User: What surface does this minibinder cover on the STAS/SEC14 domain-containing protein from Oceanicoccus?

Target: MAFKLEWSGKTVSCHWSGVVKGHDLVTANRLIHSDARFDDLRYMLFLMADIEQVDVTIEDVEKLAAMGIGAAKSNSSLRCATVSTDDDWYGLSSFYQMHMDEAAGPSWSLGLFKTREAAEEWLFDECFI

Starting binder: MKRLSREEVAEIARRIRAEVRDPRERPEEALELLLRPEDLSFPSYAALAFSLMEGFEPREGESEEERRALREEGARFLREVYERLRRR

Here is the predicted structure of the unmutated complex.
Amino acid sequence: MAFKLEWSGKTVSCHWSGVVKGHDLVTANRLIHSDARFDDLRYMLFLMADIEQVDVTIEDVEKLAAMGIGAAKSNSSLRCATVSTDDDWYGLSSFYQMHMDEAAGPSWSLGLFKTREAAEEWLFDECFI
Amino acid sequence: MKRLSREEVAEIARRIRAEVRDPRERPEEALELLLRPEDLSFPSYAALAFSLMEGFEPREGESEEERRALREEGARFLREVYERLRRR
């Protein structure tokens, strides 16, 4: 299943389509976290508007959170936004954030938006930086 | 396990809100109704939980203290949904 990464400046955008499975999410995050550019990354944007559905287990969310907790030690200032109209994606993201918030150390922010414009306004707004 | 459509999520969430009137004031009742189906897929339970989180969003005129308390109530609600699903 396909996602495409696009690096531009201090932003990485991940373009999703089709059925989003747990192993795809793990792969995408692993690629981002292991990239040489990750230490200087400030903004992460997940574009989910074209997805067909989310096929993710509760265990997948736990694994993704564990990865994020580890990555936050290398980059503690990342702001993450997701663009979707899909409530199950928003629910999954909320459980992910719950795990991240309960762990000691991580300071990442996650924003949920219906449009890319809203996501970018939140990502780059001086009030939130 | 059953995958709910967008329309089915909205309908179930609407019924829960009608039954408890304000999930943020009666979170345990909302939780029990959310979890009453025992055969839904995880994404469907997640969609329902998120739909009900609207009841924990700040309202106009609320103080910073009220907003903080509301976020804490929402977090507790989400944690309880997670723990109940994990036990199944």
């Amino acid at each position: 299943m396909a996602f495409k990464l696009e690096w531009s400046g201090k932003t990485v955008s991940c373009h999703w389509s089709g059925v989003v499975k747990g192993h795809d999410l793990v792969t995408a995050n692993r690629l981002i976290h292991s990239d040489a550019r990750f230490d200087d990354l400030r903004y992460m944007l997940f574009l989910m508007a074209d997805i067909e559905q989310v096929d993710v287990t509760i265990e997948d969310v736990e694994k993704l959170a564990a990865m994020g907790i580890g990555a936050a030690k290398s980059n503690s200032s990342l702001r993450c936004a997701t663009v979707s109209t899909d409530d199950d994606w928003y629910g999954l993201s909320s459980f992910y954030q719950m795990h991240m918030d309960e762990a000691a150390g991580p300071s990442w922010s996650l924003g949920l938006f219906k449009t890319r414009e809203a996501a970018e306004e939140w990502l780059f707004d001086e009030c939130f930086i | 396990m059953k995958r709910l459509s967008r329309e089915e999520v909205a309908e179930i969430a609407r019924r829960i809100r009608a039954e408890v009137r304000d999930p943020r004031e009666r979170p345990e009742e909302a939780l029990e109704l959310l979890l009453r189906p025992e055969d839904l897929s995880f994404p469907s339970y997640a969609a329902l939980a998120f739909s009900l989180m609207e009841g924990f969003e700040p309202r106009e005129g609320e103080s910073e203290e009220e907003r903080r308390a509301l976020r804490e109530e929402g977090a507790r609600f989400l944690r309880e949904v997670y723990e109940r699903l994990r036990r199944r």

Model: It covers a largely helical face, where hydrophobic I58, F95 and M98 lie among acidic E59, E62, D87, D88 and E102. The binder meets it mainly through helices 3 and 4. Every structure and outcome here is computed, not measured. Each design is compared with its parent, the best design so far.

User: Is binding gained or reduced with R3->H and R86->K?

Model: Neither; predicted binding is about the same, so the parent stays. In the binder's opening loop, histidine trades arginine's salt bridge to target D88 for a hydrogen bond and loses the bond to the V54 backbone. On helix 4, lysine keeps the salt bridge to target E62 but releases E59.

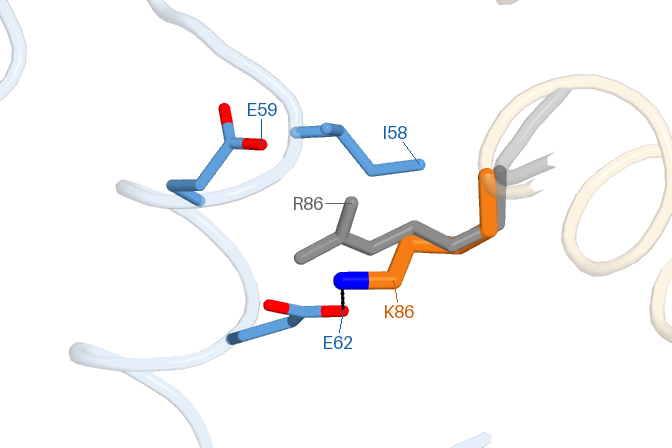
R86->K beside target I58, E59 and E62, with the old side chain gray, the new one orange and target residues blue. Dashes in these pictures mark polar contacts in a single prediction; the text follows the consensus of the predictions, so the two can differ.

User: Would F50->Y with L78->A disrupt binding?

Model: Yes, predicted binding is badly disrupted. Tyrosine on helix 3 still touches target D87 and Y90 but leaves G91, while alanine on helix 4 keeps F95 and loses S94. Shortening leucine may leave a hollow, though this pair cannot separate the two effects.

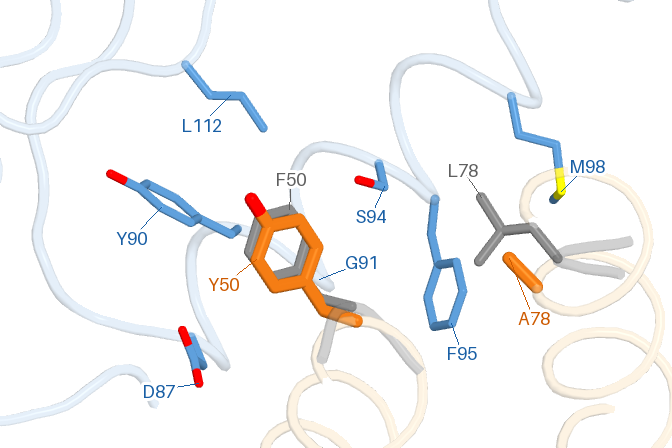
F50->Y and L78->A near target Y90, G91, S94 and F95.

User: Do P43->S and A46->S strengthen or weaken the complex?

Model: They weaken the modelled complex greatly. Both sit on helix 3. Binder S43 swaps proline's packing against target D88 for a hydrogen bond to the V54 backbone, and S46 adds L92 to alanine's contacts with G91 and F95. Burying a hydroxyl in such nonpolar surroundings may be costly, as may losing proline's rigidity.

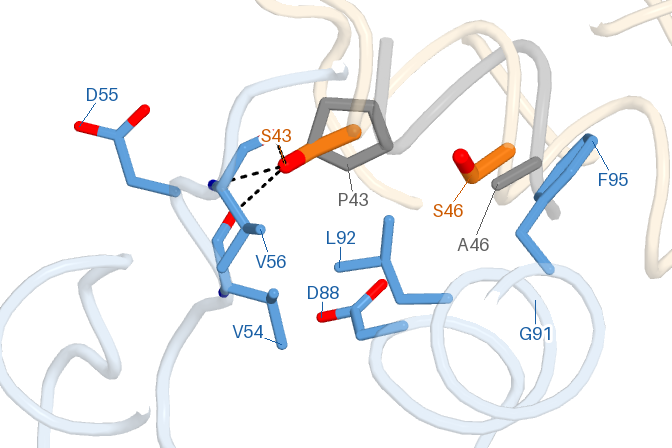
P43->S and A46->S near target V54, D88, L92 and F95.

User: True or false: P43->I with R86->E makes a weaker binder.

Model: True, it is predicted to be far weaker, with no reliable placement on the target. Glutamate could repel target E59 and E62, which arginine pairs with, and branched isoleucine may fit poorly where proline meets D88.

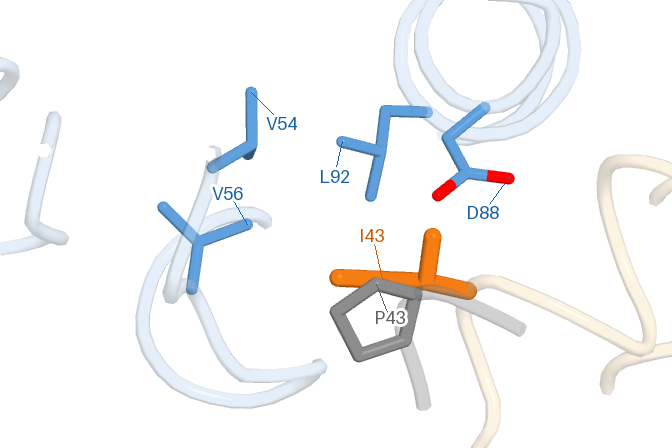
P43->I near target V54, V56, D88 and L92.

User: Is binding gained or reduced with E73->L?

Model: Gained, by prediction, and this design becomes the parent. Neither residue at this helix 4 position touches the target consistently, so contacts don't explain it. Leucine might stabilize the helix, or removing a negative charge might suit the acidic target.

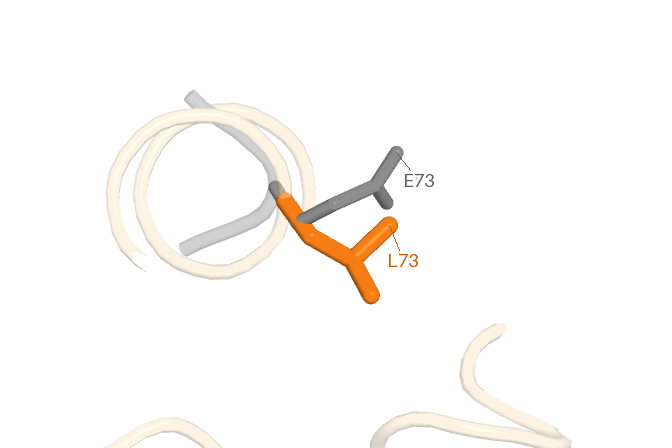
E73->L, with no target residue close enough to draw.

User: Would F50->Y alone disrupt binding?

Model: No, predicted binding looks undisturbed, and the parent stays. The ring keeps target Y90 and G91 and reaches L112, while binder R6 loses a hydrogen bond to the target's T85 backbone. This tolerance suggests that L78->A drove the earlier paired loss, although the parent differs.

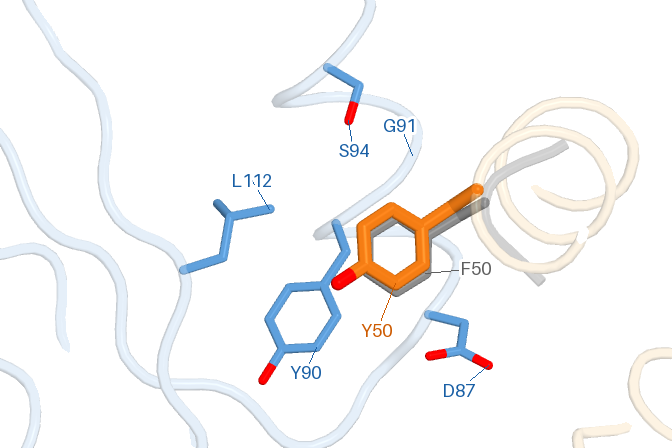
F50->Y near target Y90, G91 and L112.

User: Does A46->R with F50->Y strengthen or weaken the complex?

Model: It weakens it sharply in the prediction, leaving no dependable arrangement. Tyrosine alone is tolerated, which points to arginine. Binder A46 nestles against target G91, L92 and F95, where a long, charged side chain probably has no room.

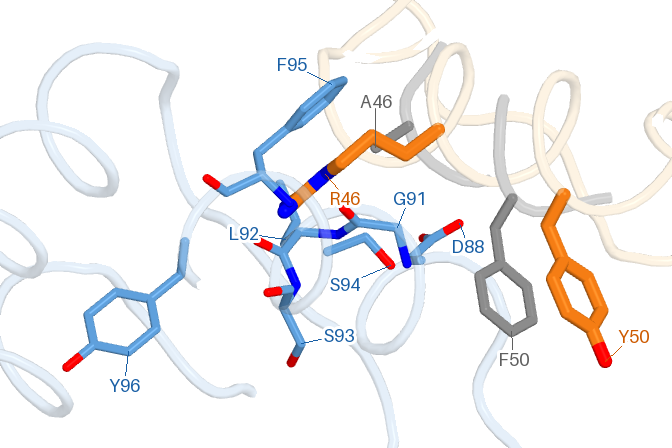
A46->R and F50->Y laid onto the earlier design's pose, near target G91, L92 and F95.

User: True or false: F42->S makes a weaker binder.

Model: True, predicted binding becomes much weaker. This helix 3 phenylalanine lies against target T57, I58, V61, L92 and F95, whereas serine only grazes I58. New contacts from binder R3 to target D86 and from P43 to L92 apparently cannot replace that hydrophobic burial.

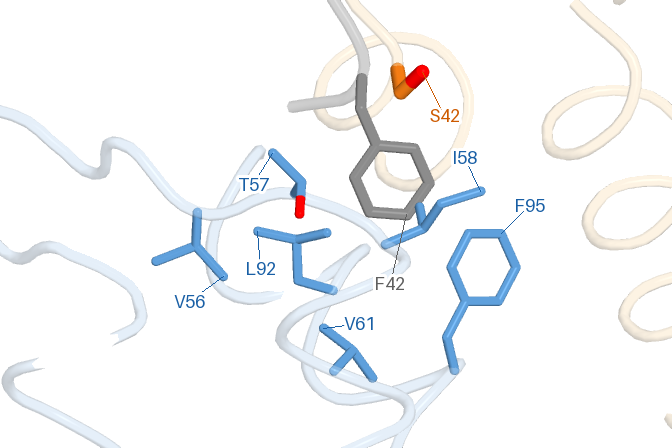
F42->S near target T57, I58, V61, L92 and F95.

User: Is binding gained or reduced with F42->A and R86->K?

Model: Greatly reduced, in the model. Alanine retains only target I58, while lysine keeps the E62 salt bridge but leaves I58. Binder P43 and L85 pick up some of the hydrophobic patch. Since lysine is tolerated in the first design, the missing ring is the likelier cause.

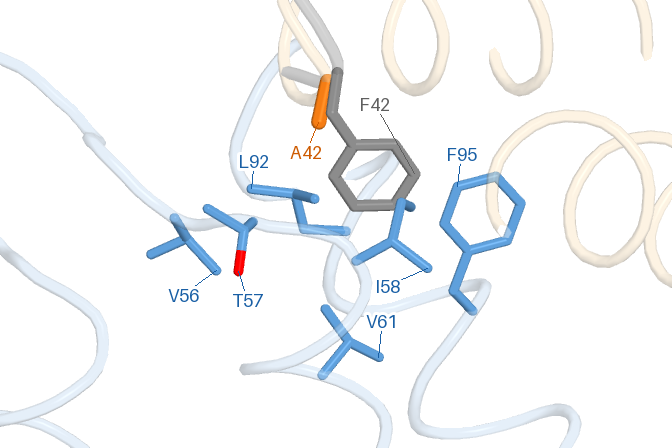
F42->A near target I58, V61, L92 and F95.

User: Would P43->W with R79->I disrupt binding?

Model: Yes, severely; the prediction finds no convincing fit. Tryptophan may crowd the spot where proline meets target D88. On helix 4, isoleucine cannot reproduce the salt bridge to target E102 made by arginine, which also leans on M98. Either could be responsible.

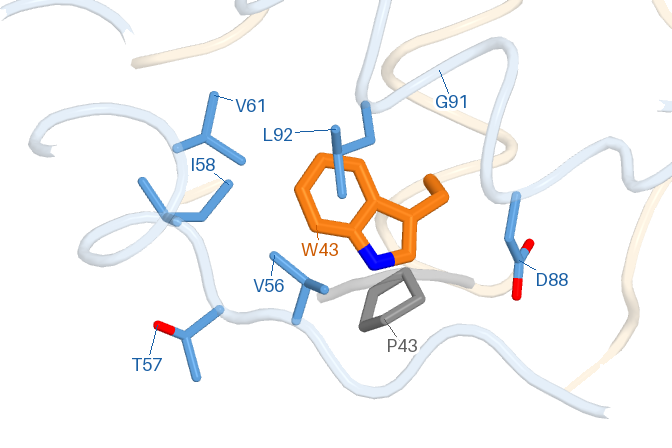
P43->W near target V56, D88 and L92.

User: Do R3->S and F42->M strengthen or weaken the complex?

Model: They weaken the predicted complex considerably. Serine gives up arginine's contacts with target Q53, V54 and D88. Methionine covers much of phenylalanine's patch, trading V61 for V56, but a flexible chain may fill it less well than a ring. Their separate costs are unknown.

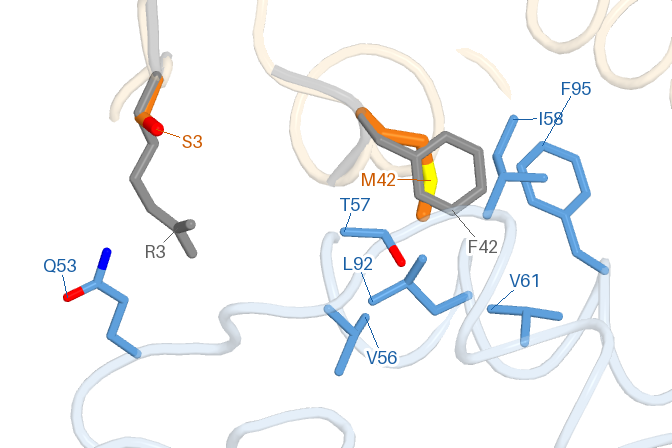
R3->S and F42->M near target Q53, V56, I58 and F95.

User: True or false: F50->E makes a weaker binder.

Model: True, it is expected to be far weaker. Glutamate still touches target Y90 and G91 and even adds a hydrogen bond to S94. That probably cannot repay losing the aromatic surface and bringing a negative charge near target D87.

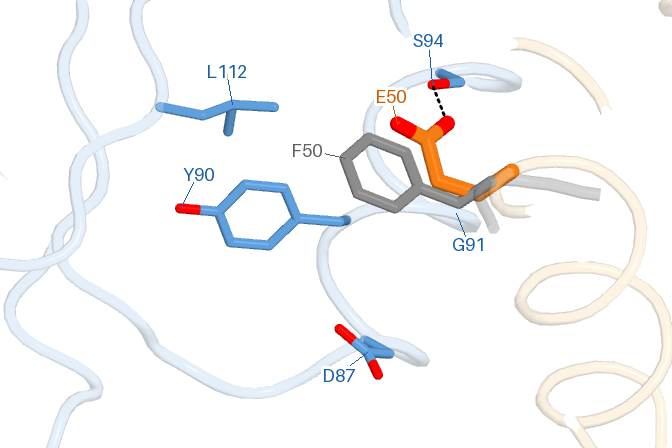
F50->E near target D87, Y90, G91 and S94.

User: Is binding gained or reduced with F50->E and R86->L?

Model: Heavily reduced, and no settled complex is predicted. Glutamate again replaces the ring against target Y90 and G91, and leucine cannot form arginine's salt bridge to E62. F50->E is so damaging alone that leucine's share is unclear.

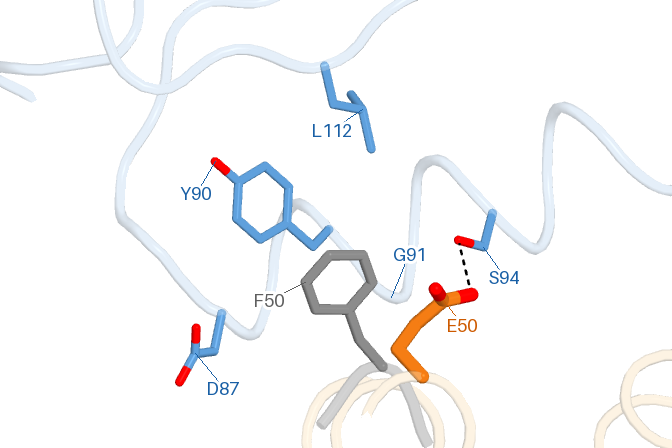
F50->E near target D87, Y90 and G91.

User: Would S51->R with E80->Q disrupt binding?

Model: No, it enhances predicted binding, giving a new parent. On helix 3, serine has no lasting target contact, but arginine reaches D87 and forms a salt bridge. Position 80 on helix 4 makes no consistent contact either way. Binder R86 also gains target E59, while F50 loses G91. The salt bridge is a plausible cause, though both substitutions make the binder more positive and neither is tested alone.

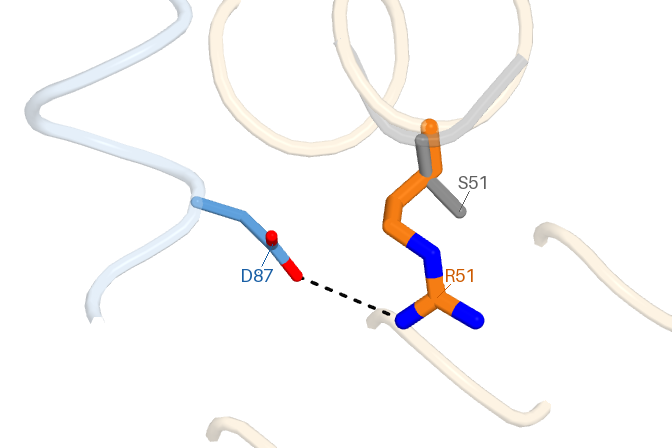
S51->R beside target D87.

User: Do F50->Y and L70->A strengthen or weaken the complex?

Model: They strengthen the modelled complex, and both carry forward. Tyrosine keeps target D87 and Y90 and regains G91. Position 70 on helix 4 has no regular target contact before or after. Tyrosine alone is neutral in an earlier parent, so the gain could come from alanine, the new surroundings or their combination.

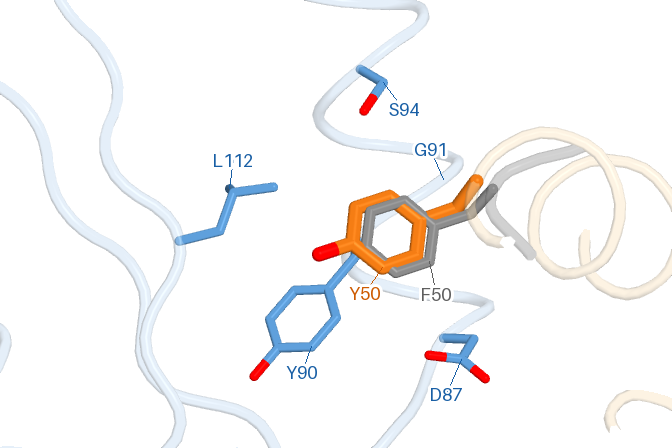
F50->Y near target D87, Y90 and G91.

User: True or false: A46->G with R79->M makes a weaker binder.

Model: True, predicted binding falls steeply. Glycine lacks alanine's methyl group, loses target L92 and merely brushes G91 and F95; it may also loosen helix 3. Methionine stays against target M98 and E102 but forfeits the salt bridge. Binder Y50 loses D87 too, and the blame cannot be divided.

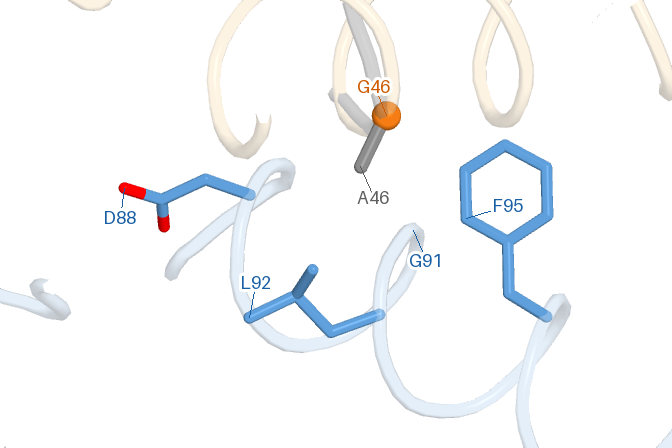
A46->G near target G91, L92 and F95.

User: Is binding gained or reduced with A47->N and Y50->I?

Model: Much reduced, according to the prediction. On helix 3, asparagine keeps alanine's contacts with target D87 and D88 and adds a hydrogen bond to D88, but isoleucine only skims Y90 and G91. Binder R6 loses its salt bridge to D86, R51 its packing on D87, and F42 its contact with V61. Losing the ring or crowding position 47 may shift the fit.

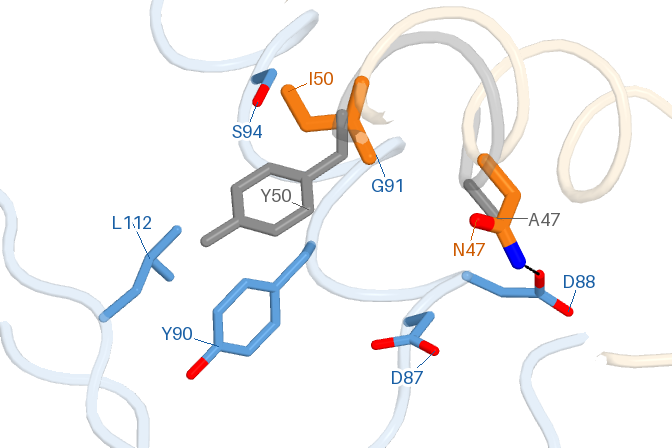
A47->N and Y50->I near target D87, D88, Y90 and G91.

User: Would V81->I disrupt binding?

Model: No, predicted binding barely shifts, and the parent stays. Both side chains rest on target F95 from helix 4, so the extra carbon seems to add little. Binder A49 gains F95, while F42 loses V61.

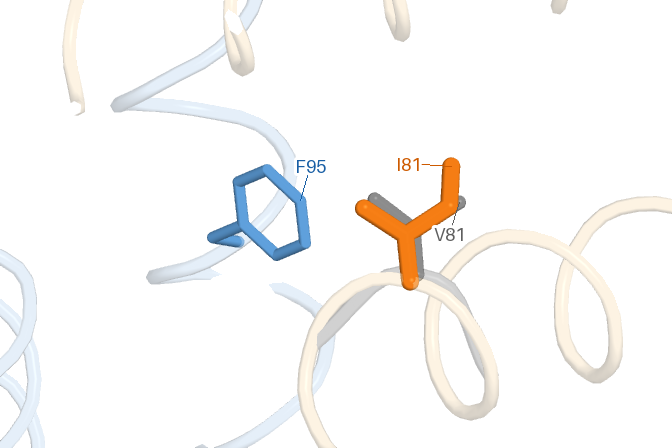
V81->I beside target F95.

User: Which design is best overall?

Model: The one carrying F50->Y, S51->R, L70->A, E73->L and E80->Q. It is predicted to bind far better than the start, with a confidently modelled interface.

Final binder: MKRLSREEVAEIARRIRAEVRDPRERPEEALELLLRPEDLSFPSYAALAYRLMEGFEPREGESEEERRAARELGARFLRQVYERLRRR

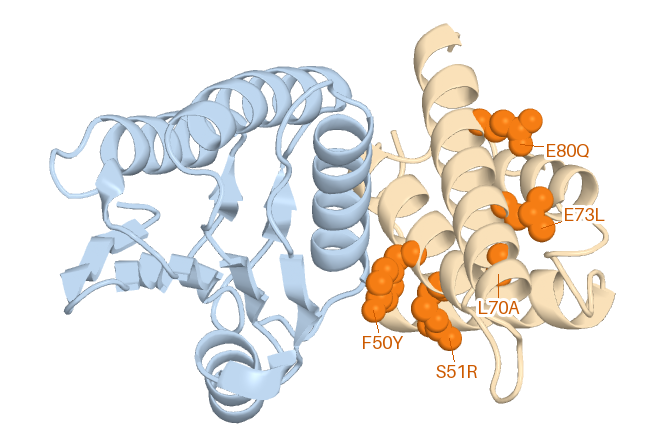
The final complex, with the target pale blue, the binder pale orange and side chains that differ from the start as orange spheres.

User: What does this target want from a binder?

Model: The predictions favor a close hydrophobic fit around target F95. Binder F42 has the clearest case, filling the patch beside I58, V61 and L92. Position 50 favors an aromatic ring against Y90, and position 46 a small, nonpolar alanine. L78, V81 and Y82 complete the packing on F95; position 81 accepts isoleucine, while Y82, which also hydrogen-bonds to E62, is untested.

Around this center, they favor positive side chains facing the target's acids: binder R3 with D88, R6 with D86, R51 with D87, R79 with E102, and R86 with E59 and E62. Histidine at 3 and lysine at 86 are tolerated together. Positions outside the interface, such as 73, can matter too.

They disfavor shrinking F42 or placing glutamate at 50. On evidence from paired substitutions only, they also argue against replacing P43, A46 or A47, shortening L78, or removing the positive charge at 79 or 86. In these models, an added hydrogen bond does not make up for lost hydrophobic fit.